Biochemist: The target is a bacterial YecA family protein, possibly just one domain of it, and the binder is an antibody Fv.

Target: MKDVLTIQEPYAAMYEFLKEQYGLSPSDELGGLLGSMSLLADGTPADAAVWTDWMRAVQNARQGAVDMRLNLTPE

Starting design: VH: QVQLVQSGAEVKKPGASVKVSCKASGYTYSNQKLNWVRQAPGQGLEWMGDIGGFLGRKQYDKKFQGRVTMTRDTSISTAYMELSRLRSDDTAVYYCARFLYHYANGTTESVWGQGTTVTVSS VL: DIQMTQSPSFLSASVGDRVTITCRASQGVSNYLAWYQQKPEKAPKRLIYAGSILDSGVPSRFSGSGSGTEFTLTISSLQPEDFATYYCQQYYGTPHTFGQGTKLEIK

Predicted complex (target, then binder):
């Protein structure tokens, strides 16, 4: 089992995970997200903002700043 | 199919605020970026900022920092742009816009609101 | 801010002509460039993104090329409905600045 991933491997894993969920239960929101995340021929996302947001998410994860608890907010 | 419908024209005095709404229909409002672009009479397009995206972030042109607030209410598929301390040179048509990338059929498109005219005069 | 300069600012051409509009960025923007068409009293419409990729439904007579600082929009055979103002926009850095526009009129 590898202890280290490249930056792209978690992206590919997330894409695959979401793609499988889309296949089971298609929705416009998930289809739009997958479309935006899909890579163009040059290896960049169709929506350029996705890579920027992804890198911020990676940074947050590396800093331990991601709250993964079930959120039971009143609203 | 997908439409963005904006609130109606506004006439404001200098110093007031305006809040323009942009409601999506035919597509559930999602994590995709919604852009705000304005166009003064007889002038070109000016990007003001965007909201949404993968992490729901906001970006503003520094020109508007401190005067602009972009928000959204996903429960009613509506985004808002509020511009405060209005000046006469804020007179413009304000557009909301999205760029869609559809996984199911590989199509891509831009969707624009019809525009909201804001007139700032004494 | 990254400045976007279009040339020409005004272009007169006949139906059937090949039309070329250029857009220059004050610094490199990779391929993060879009082209828009706007008709009078209407919202803009994106034609091209990522420098060269046509949005769905955009006629194939439109094409985009270039990268870095120099970009070109080409209409291979001008049609009457192409009479409009055209804008480039970079989305490499904030603010996502537009060019000043190119008004295309029929001769």
């Amino acid at each position: 089992m590898k202890d280290v991933l490249t930056i792209q491997e978690p992206y590919a894993a997330m894409y695959e995970f979401l793609k499988e969920q889309y296949g089971l239960s298609p929705s416009d929101e998930l289809g739009g997200l997958l479309g935006s995340m899909s890579l163009l021929a040059d290896g960049t996302p169709a929506d350029a903002a996705v890579w920027t947001d992804w890198m911020r998410a990676v940074q947050n994860a590396r800093q331990g700043a991601v709250d993964m608890r079930l959120n039971l907010t009143p609203e | 199919q997908v439409q963005l419908v904006q609130s109606g024209a506004e006439v404001k005095k200098p110093g007031a605020s305006v809040k323009v709404s942009c409601k999506a229909s035919g597509y559930t409002y999602s994590n995709q970026k919604l852009n705000w672009v304005r166009q003064a009479p007889g002038q070109g397009l000016e990007w003001m900022g965007d909201i949404g995206g993968f992490l729901g972030r906001k970006q503003y042109d520094k020109k508007f920092q401190g005067r602009v607030t972009m928000t959204r209410d996903t429960s009613i598929s509506t985004a808002y742009m509020e511009l405060s301390r209005l000046r006469s040179d804020d007179t413009a048509v304000y557009y909301c816009a999205r760029f869609l990338y559809h996984y199911a059929n590989g199509t891509t498109e831009s969707v624009w609101g019809q525009g909201t005219t804001v007139t700032v005069s004494s | 801010d990254i400045q976007m300069t279009q040339s020409p600012s005004f272009l007169s051409a006949s139906v059937g002509d090949r039309v070329t509009i250029t857009c220059r960025a004050s610094q490199g923007v990779s391929n993060y460039l879009a082209w828009y068409q706007q008709k009078p009293e209407k919202a803009p419409k994106r034609l091209i993104y990522a420098g060269s990729i046509l949005d769905s439904g955009v006629p194939s007579r439109f094409s985009g090329s270039g990268s870095g600082t120099e970009f070109t929009l080409t209409i291979s055979s001008l049609q009457p409905e192409d009479f409009a103002t055209y804008y480039c926009q970079q989305y490499y850095g904030t603010p996502h600045t537009f060019g000043q526009g190119t008004k295309l009129e029929i001769k």

Where do they meet?

Structural biologist: On a mostly helical surface. I prefix antibody residues with H: or L:, leave target residues bare, and number each chain sequentially. The site combines small residues such as G31, G32 and G35, hydrophobic L33, L34 and L40, and the acids D28, E29, D42, D47 and D53. Nothing here is measured; all structures and binding effects are computed predictions.

Biochemist: What does L:S30Y, in CDR-L1, do in the first round?

Structural biologist: Predicted binding stays about the same. Neither serine nor the much larger tyrosine holds a contact with the target. The starting design remains the incumbent, the best so far, on which each round builds.

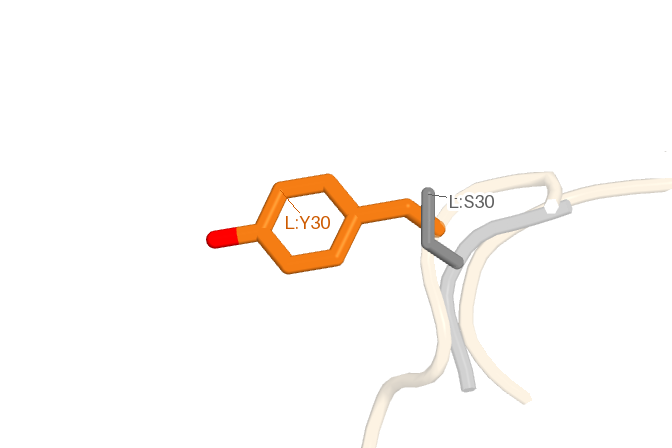
L:S30Y, with the old side chain gray and the new one orange; target residues, blue in close-ups, are too distant to appear here. Each close-up shows one of several predicted models, with close polar atoms joined by dashes; only those that persist from model to model count as bonds in the text.

Biochemist: And H:N31S, in CDR-H1?

Structural biologist: It makes no clear difference to predicted binding and is not kept. Asparagine grazes L33, while serine grazes both E29 and L33. Elsewhere, H:L55 loses contact with R56.

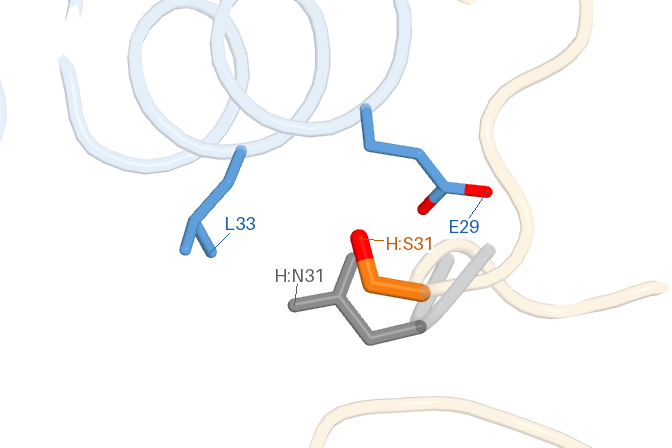
H:N31S beside target E29 and L33.

Biochemist: What about H:L55D + H:Y101R + L:Y32W?

Structural biologist: That is predicted to weaken binding greatly. In the incumbent, H:L55 in CDR-H2 rests against D53, R56 and A57, H:Y101 in CDR-H3 covers G35, S36, A46 and D47, and L:Y32 meets A48. The variant cannot be placed reliably. An acid near D53 might be repelled, but no single replacement can be blamed.

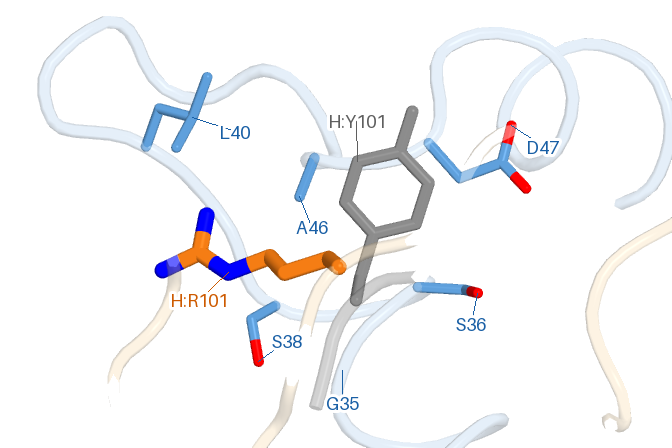
H:Y101R with target G35, S36, S38, L40, A46 and D47.

Biochemist: How does H:N31Q + H:Y101I + L:N31K fare?

Structural biologist: Predicted binding weakens. The set removes the H:Y101 ring and the L:N31 amide that hydrogen-bonds to D42, and alters the marginal contact at H:N31. Either loss could matter, but the new arrangement is too uncertain to read.

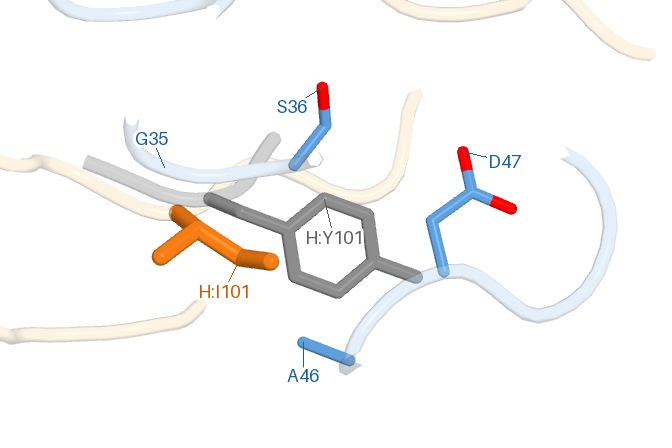
H:Y101I with target G35, S36, A46 and D47.

Biochemist: What comes of H:Y27R + H:N31V + H:L55H?

Structural biologist: Modelled binding is about level, so the incumbent stays. H:R27 keeps tyrosine's contact with D28 and adds a salt bridge, and H:V31 settles against L33. However, H:H55 gives up leucine's contacts, and H:F54 loses M14 and D53, while L:Y49 gains L40. The gains and losses may cancel.

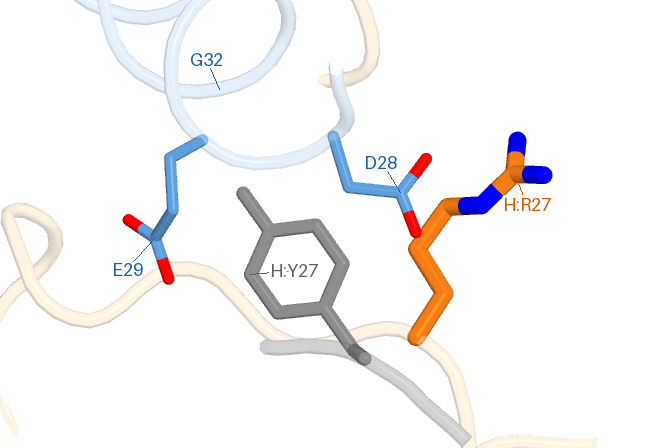
H:Y27R near target D28, E29 and G32.

Biochemist: And H:N31S + H:Y103F + L:Y32H?

Structural biologist: This set is predicted to strengthen binding, and all three replacements enter the new incumbent. Where asparagine only brushes L33, H:S31 hydrogen-bonds to E29 through both backbone and side chain. H:F103 in CDR-H3 preserves tyrosine's packing against K19, Y22, G31 and L34 and its backbone bond to G31, so the hydroxyl looks dispensable. L:H32 still meets A48, while H:F54 loses M14. The E29 bonds are a tempting explanation, but H:N31S alone is neutral, so the credit stays with the combination.

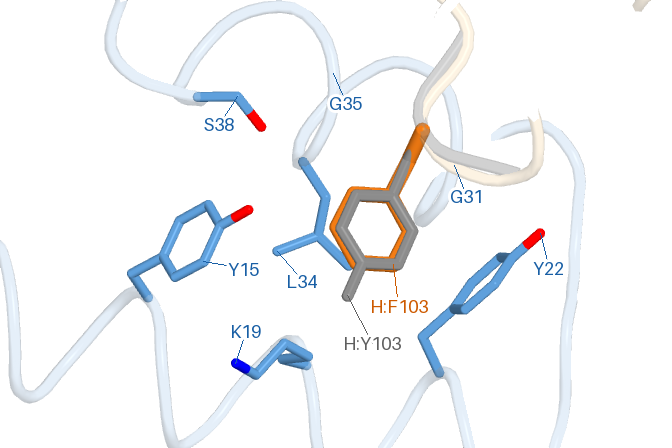
H:Y103F among target residues including K19, Y22, G31 and L34.

Biochemist: What does H:A104D do in CDR-H3?

Structural biologist: It is predicted to weaken binding. Alanine only skims Y22, whereas aspartate lies against it and forms a hydrogen bond, and other heavy-chain packing grows too. Yet neighbouring H:F103 loses its backbone bond to G31. I infer that the seating of this loop matters more than the added contacts.

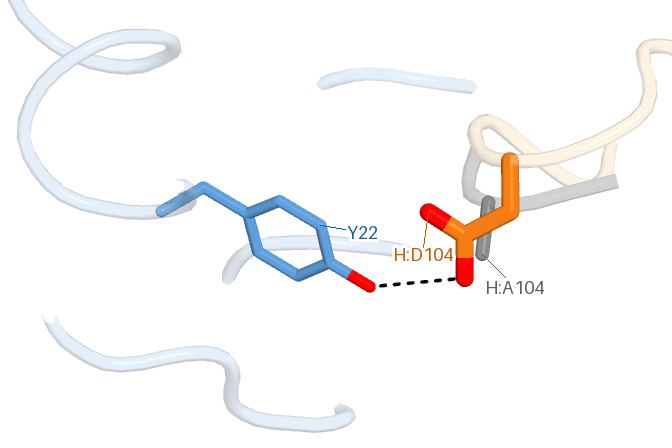
H:A104D beside target Y22.

Biochemist: How about H:L55I?

Structural biologist: Binding is expected to weaken. Leucine touches D53 and R56 in this incumbent, but isoleucine retains only R56. The two are the same size, so branching closer to the backbone may fit less well. Lost contact is an incomplete explanation, since histidine here loses more within a neutral combination.

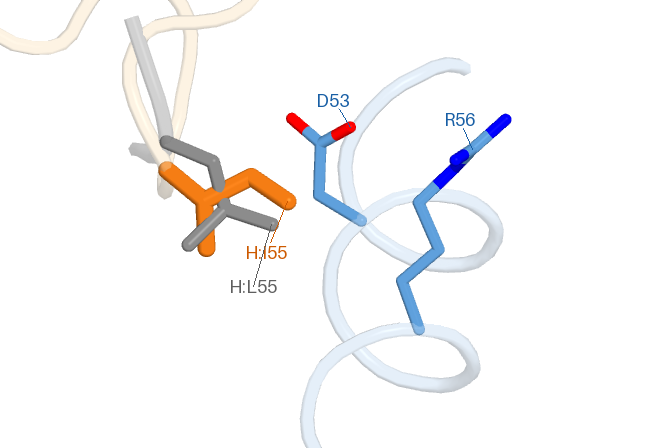
H:L55I with target D53 and R56.

Biochemist: What happens with H:S30T + H:L100R + L:S30Y?

Structural biologist: Predicted binding weakens sharply, and no dependable placement emerges. Beforehand, the H:S30 backbone bonds to E29, while H:L100 and L:S30 have no lasting target contact. L:S30Y alone is neutral on the starting design, which casts suspicion on the heavy-chain replacements without separating them.

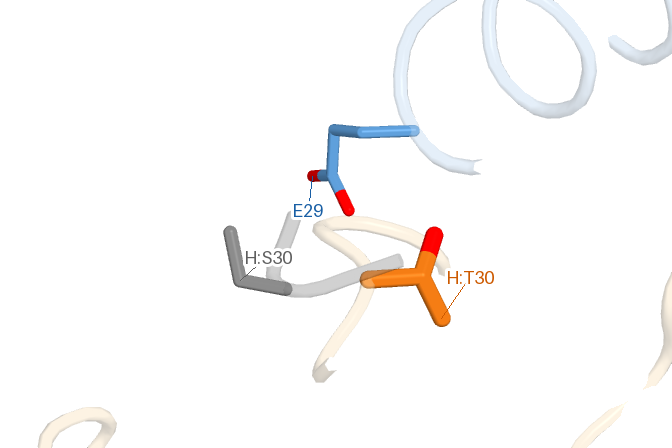
H:S30T beside target E29.

Biochemist: And H:Y29F, in CDR-H1?

Structural biologist: That replacement alone is predicted to weaken binding greatly. The incumbent's tyrosine lies against E29, G32 and L33, but the variant's position on the target is uncertain. Only the hydroxyl is removed, so it may supply a polar interaction or support the loop's shape. The packing contacts do not reveal its role.

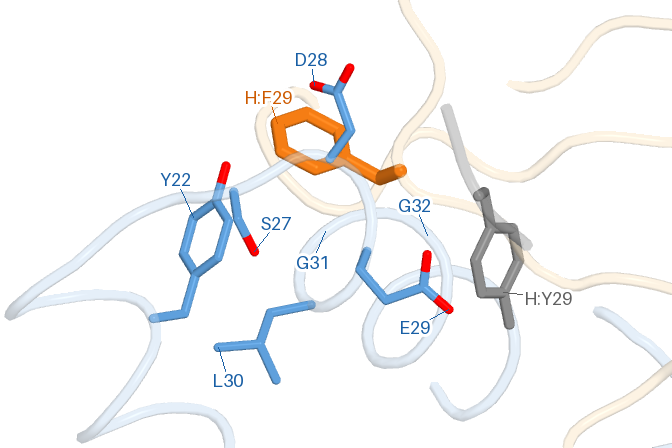
H:Y29F laid onto the earlier design's pose, near target residues including Y22, D28, E29 and G32.

Biochemist: What about L:A50P, in CDR-L2?

Structural biologist: Modelled binding becomes far weaker. Alanine makes only glancing contact with L40, and the proline variant gives no trustworthy complex. Proline restricts the backbone and removes its amide hydrogen, so a distorted loop seems likelier than the loss of that small contact as the cause.

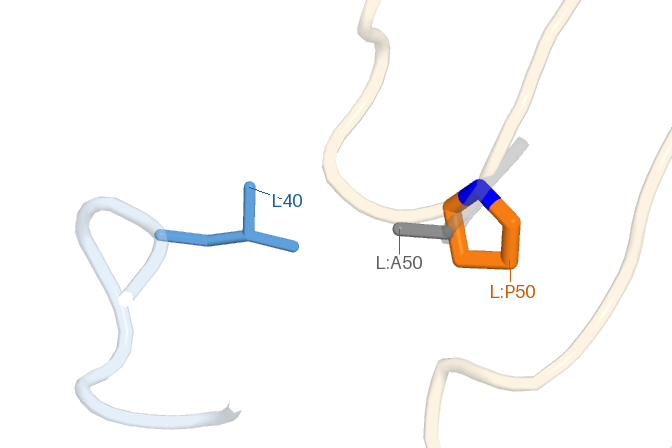
L:A50P laid onto the earlier design's pose, beside target L40.

Biochemist: How does H:S31N + L:N31S + L:H96R turn out?

Structural biologist: It is predicted to weaken binding severely. It replaces both H:S31, which bonds to E29, and L:N31, which bonds to D42. It also puts arginine at a CDR-L3 position with no stable target contact. Without a reliable structure, I cannot tell these effects apart.

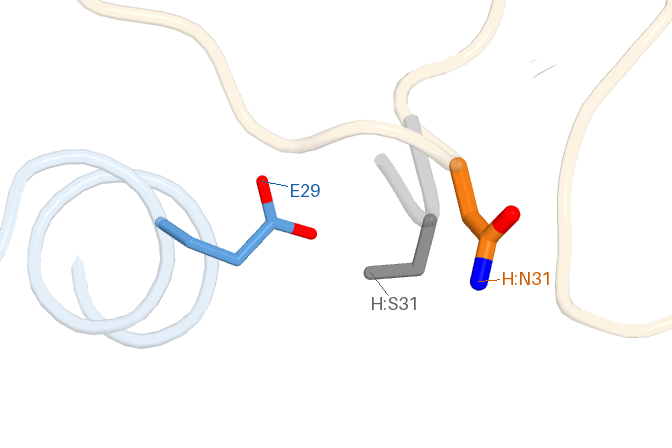
H:S31N beside target E29.

Biochemist: And the round with H:Y27K + H:S30N + H:Y101L?

Structural biologist: The prediction is weaker binding. H:K27 forms a salt bridge with D28 but lacks tyrosine's hydrogen bonds to the D28 and G32 backbone. H:N30 keeps the backbone bond to E29. H:L101 reaches only G35, where the ring also covers S36, A46 and D47. Elsewhere, H:K33 pairs with D47 and L:S30 bonds to D42, while L:I53 leaves L40. The new polar contacts apparently fail to make up for the losses.

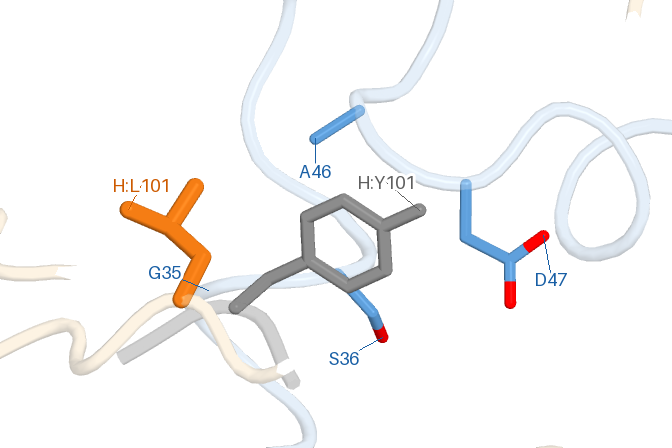
H:Y101L with target G35, S36, A46 and D47.

Biochemist: What does H:Y29H + H:F54N + L:H32I do?

Structural biologist: Binding is expected to weaken greatly. Each replacement removes a contacting ring: H:Y29 against E29, G32 and L33, H:F54 against L33, M37, V50 and D53, and L:H32 against A48. Small, polar asparagine seems ill suited to the largely hydrophobic patch under H:F54, but its effect is not isolated and the new contacts are unresolved.

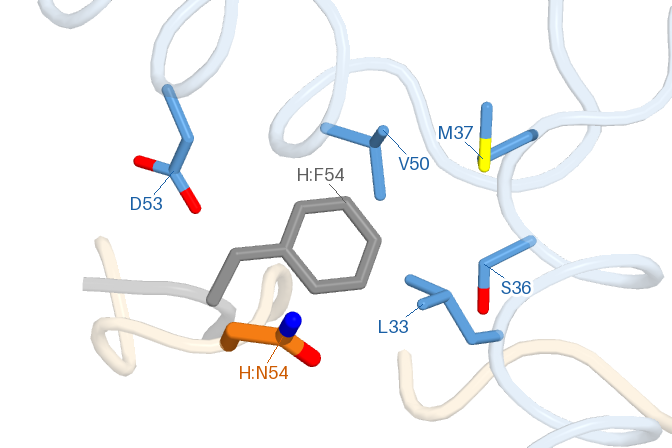
H:F54N with target L33, S36, M37, V50 and D53.

Biochemist: What about H:Y27H by itself?

Structural biologist: It is predicted to weaken binding. Histidine touches and hydrogen-bonds to D28, but does not reproduce tyrosine's bonds to the D28 and G32 backbone. Although H:Y29 and H:S31 gain contacts, H:F54 and H:F103 lose their backbone bonds and H:Y101 leaves S36. The shorter ring may shift how the whole heavy chain sits.

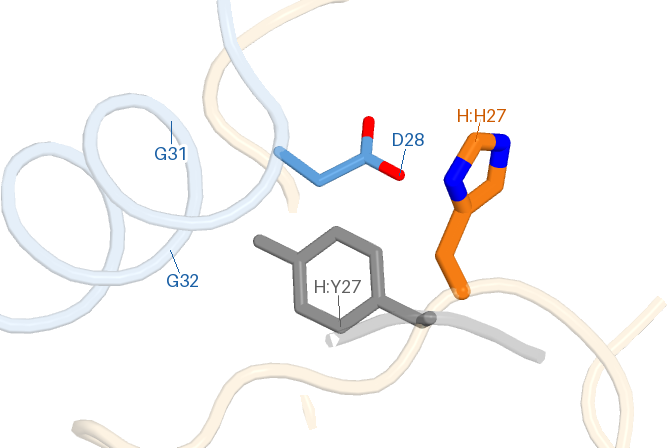
H:Y27H near target D28, G31 and G32.

Biochemist: And H:R57D, in CDR-H2?

Structural biologist: Predicted binding is essentially unchanged, so arginine stays. It forms a salt bridge with D53 while lying against the like-charged R56. Aspartate reverses this, pairing with R56 but sitting near D53. Either charge meets both attraction and repulsion, which plausibly explains the tie.

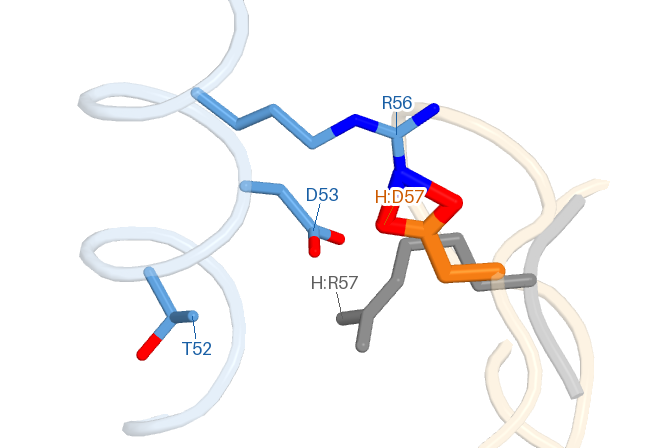
H:R57D with target T52, D53 and R56.

Biochemist: What comes of H:K33R, in CDR-H1?

Structural biologist: It is predicted to strengthen binding greatly and joins the incumbent. Lysine rests against A49, whereas arginine forms a salt bridge with D53. The charge is the same, so the longer reach and broad hydrogen-bonding end of arginine probably matter. The surroundings adjust too: H:T28 gains a backbone bond to E29, H:F54 meets R56, and H:R57 bonds to the A49 backbone, although L:H32 loses A48.

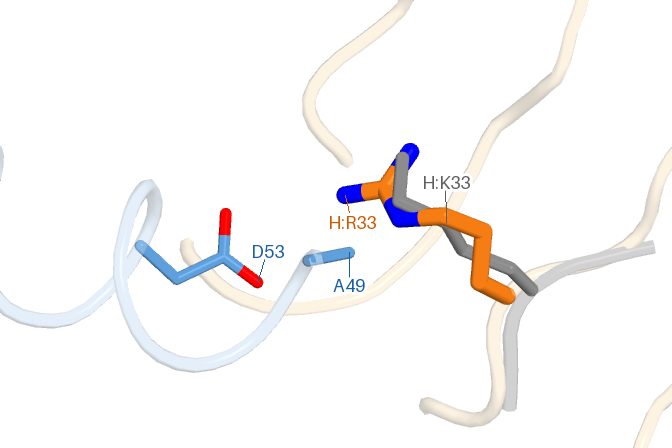
H:K33R with target A49 and D53.

Biochemist: How does H:L100R, in CDR-H3, fare alone?

Structural biologist: Modelled binding weakens. Neither side chain keeps a target contact, so the effect looks indirect. H:Y27 loses its bond to G32, and H:T28 its backbone bonds to D28 and E29, despite new contacts from H:Q32 and H:A104. Arginine may disturb the way CDR-H1 lies on the target.

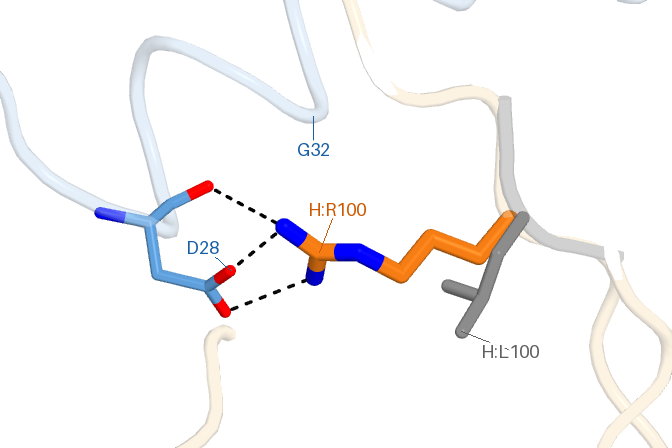
H:L100R with target D28 and G32.

Biochemist: Which design comes out best overall?

Structural biologist: The one carrying H:N31S + H:K33R + H:Y103F + L:Y32H. It is predicted to bind far more strongly than the start, with moderate confidence in the modelled interface.

Final design: VH: QVQLVQSGAEVKKPGASVKVSCKASGYTYSSQRLNWVRQAPGQGLEWMGDIGGFLGRKQYDKKFQGRVTMTRDTSISTAYMELSRLRSDDTAVYYCARFLYHFANGTTESVWGQGTTVTVSS VL: DIQMTQSPSFLSASVGDRVTITCRASQGVSNHLAWYQQKPEKAPKRLIYAGSILDSGVPSRFSGSGSGTEFTLTISSLQPEDFATYYCQQYYGTPHTFGQGTKLEIK

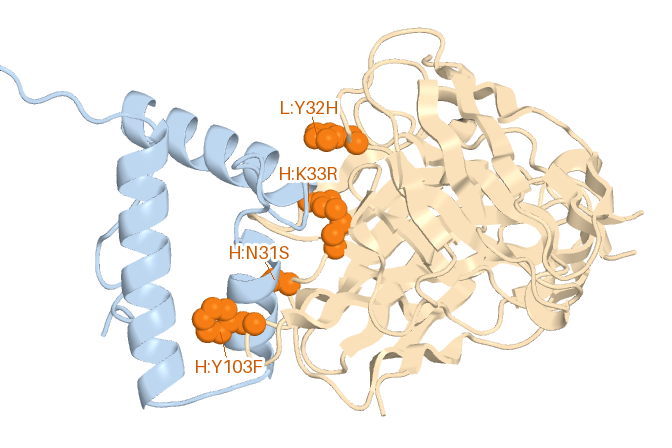
The whole final complex, with the target pale blue, the binder pale orange and side chains that differ from the start as orange spheres.

Biochemist: So what does this target want from a binder?

Structural biologist: The predictions favor arginine at H:33 reaching D53, the clearest gain from one replacement. They also favor aromatic rings spread over the helical surface: H:F54 by D53, R56 and A57, H:Y101 across G35 and S36, and H:F103 against Y22, G31 and L34. At H:29 they prefer tyrosine to phenylalanine, and at H:27 tyrosine to histidine, with the nearby CDR-H1 backbone bonding to D28 and E29. The light chain adds an amide at L:N31 for D42, packing from L:Y49 and L:I53 against L40, and L:Y91 against A48, though none of these is tested alone.

They argue against proline at L:50, arginine at H:100, aspartate at H:104 and isoleucine at H:55, and every combination that removes the H:F54 or H:Y101 ring fares poorly. Adding positive charge is not enough on this acidic site. The favored charged side chain reaches a specific partner while leaving the ring packing and backbone hydrogen bonds in place.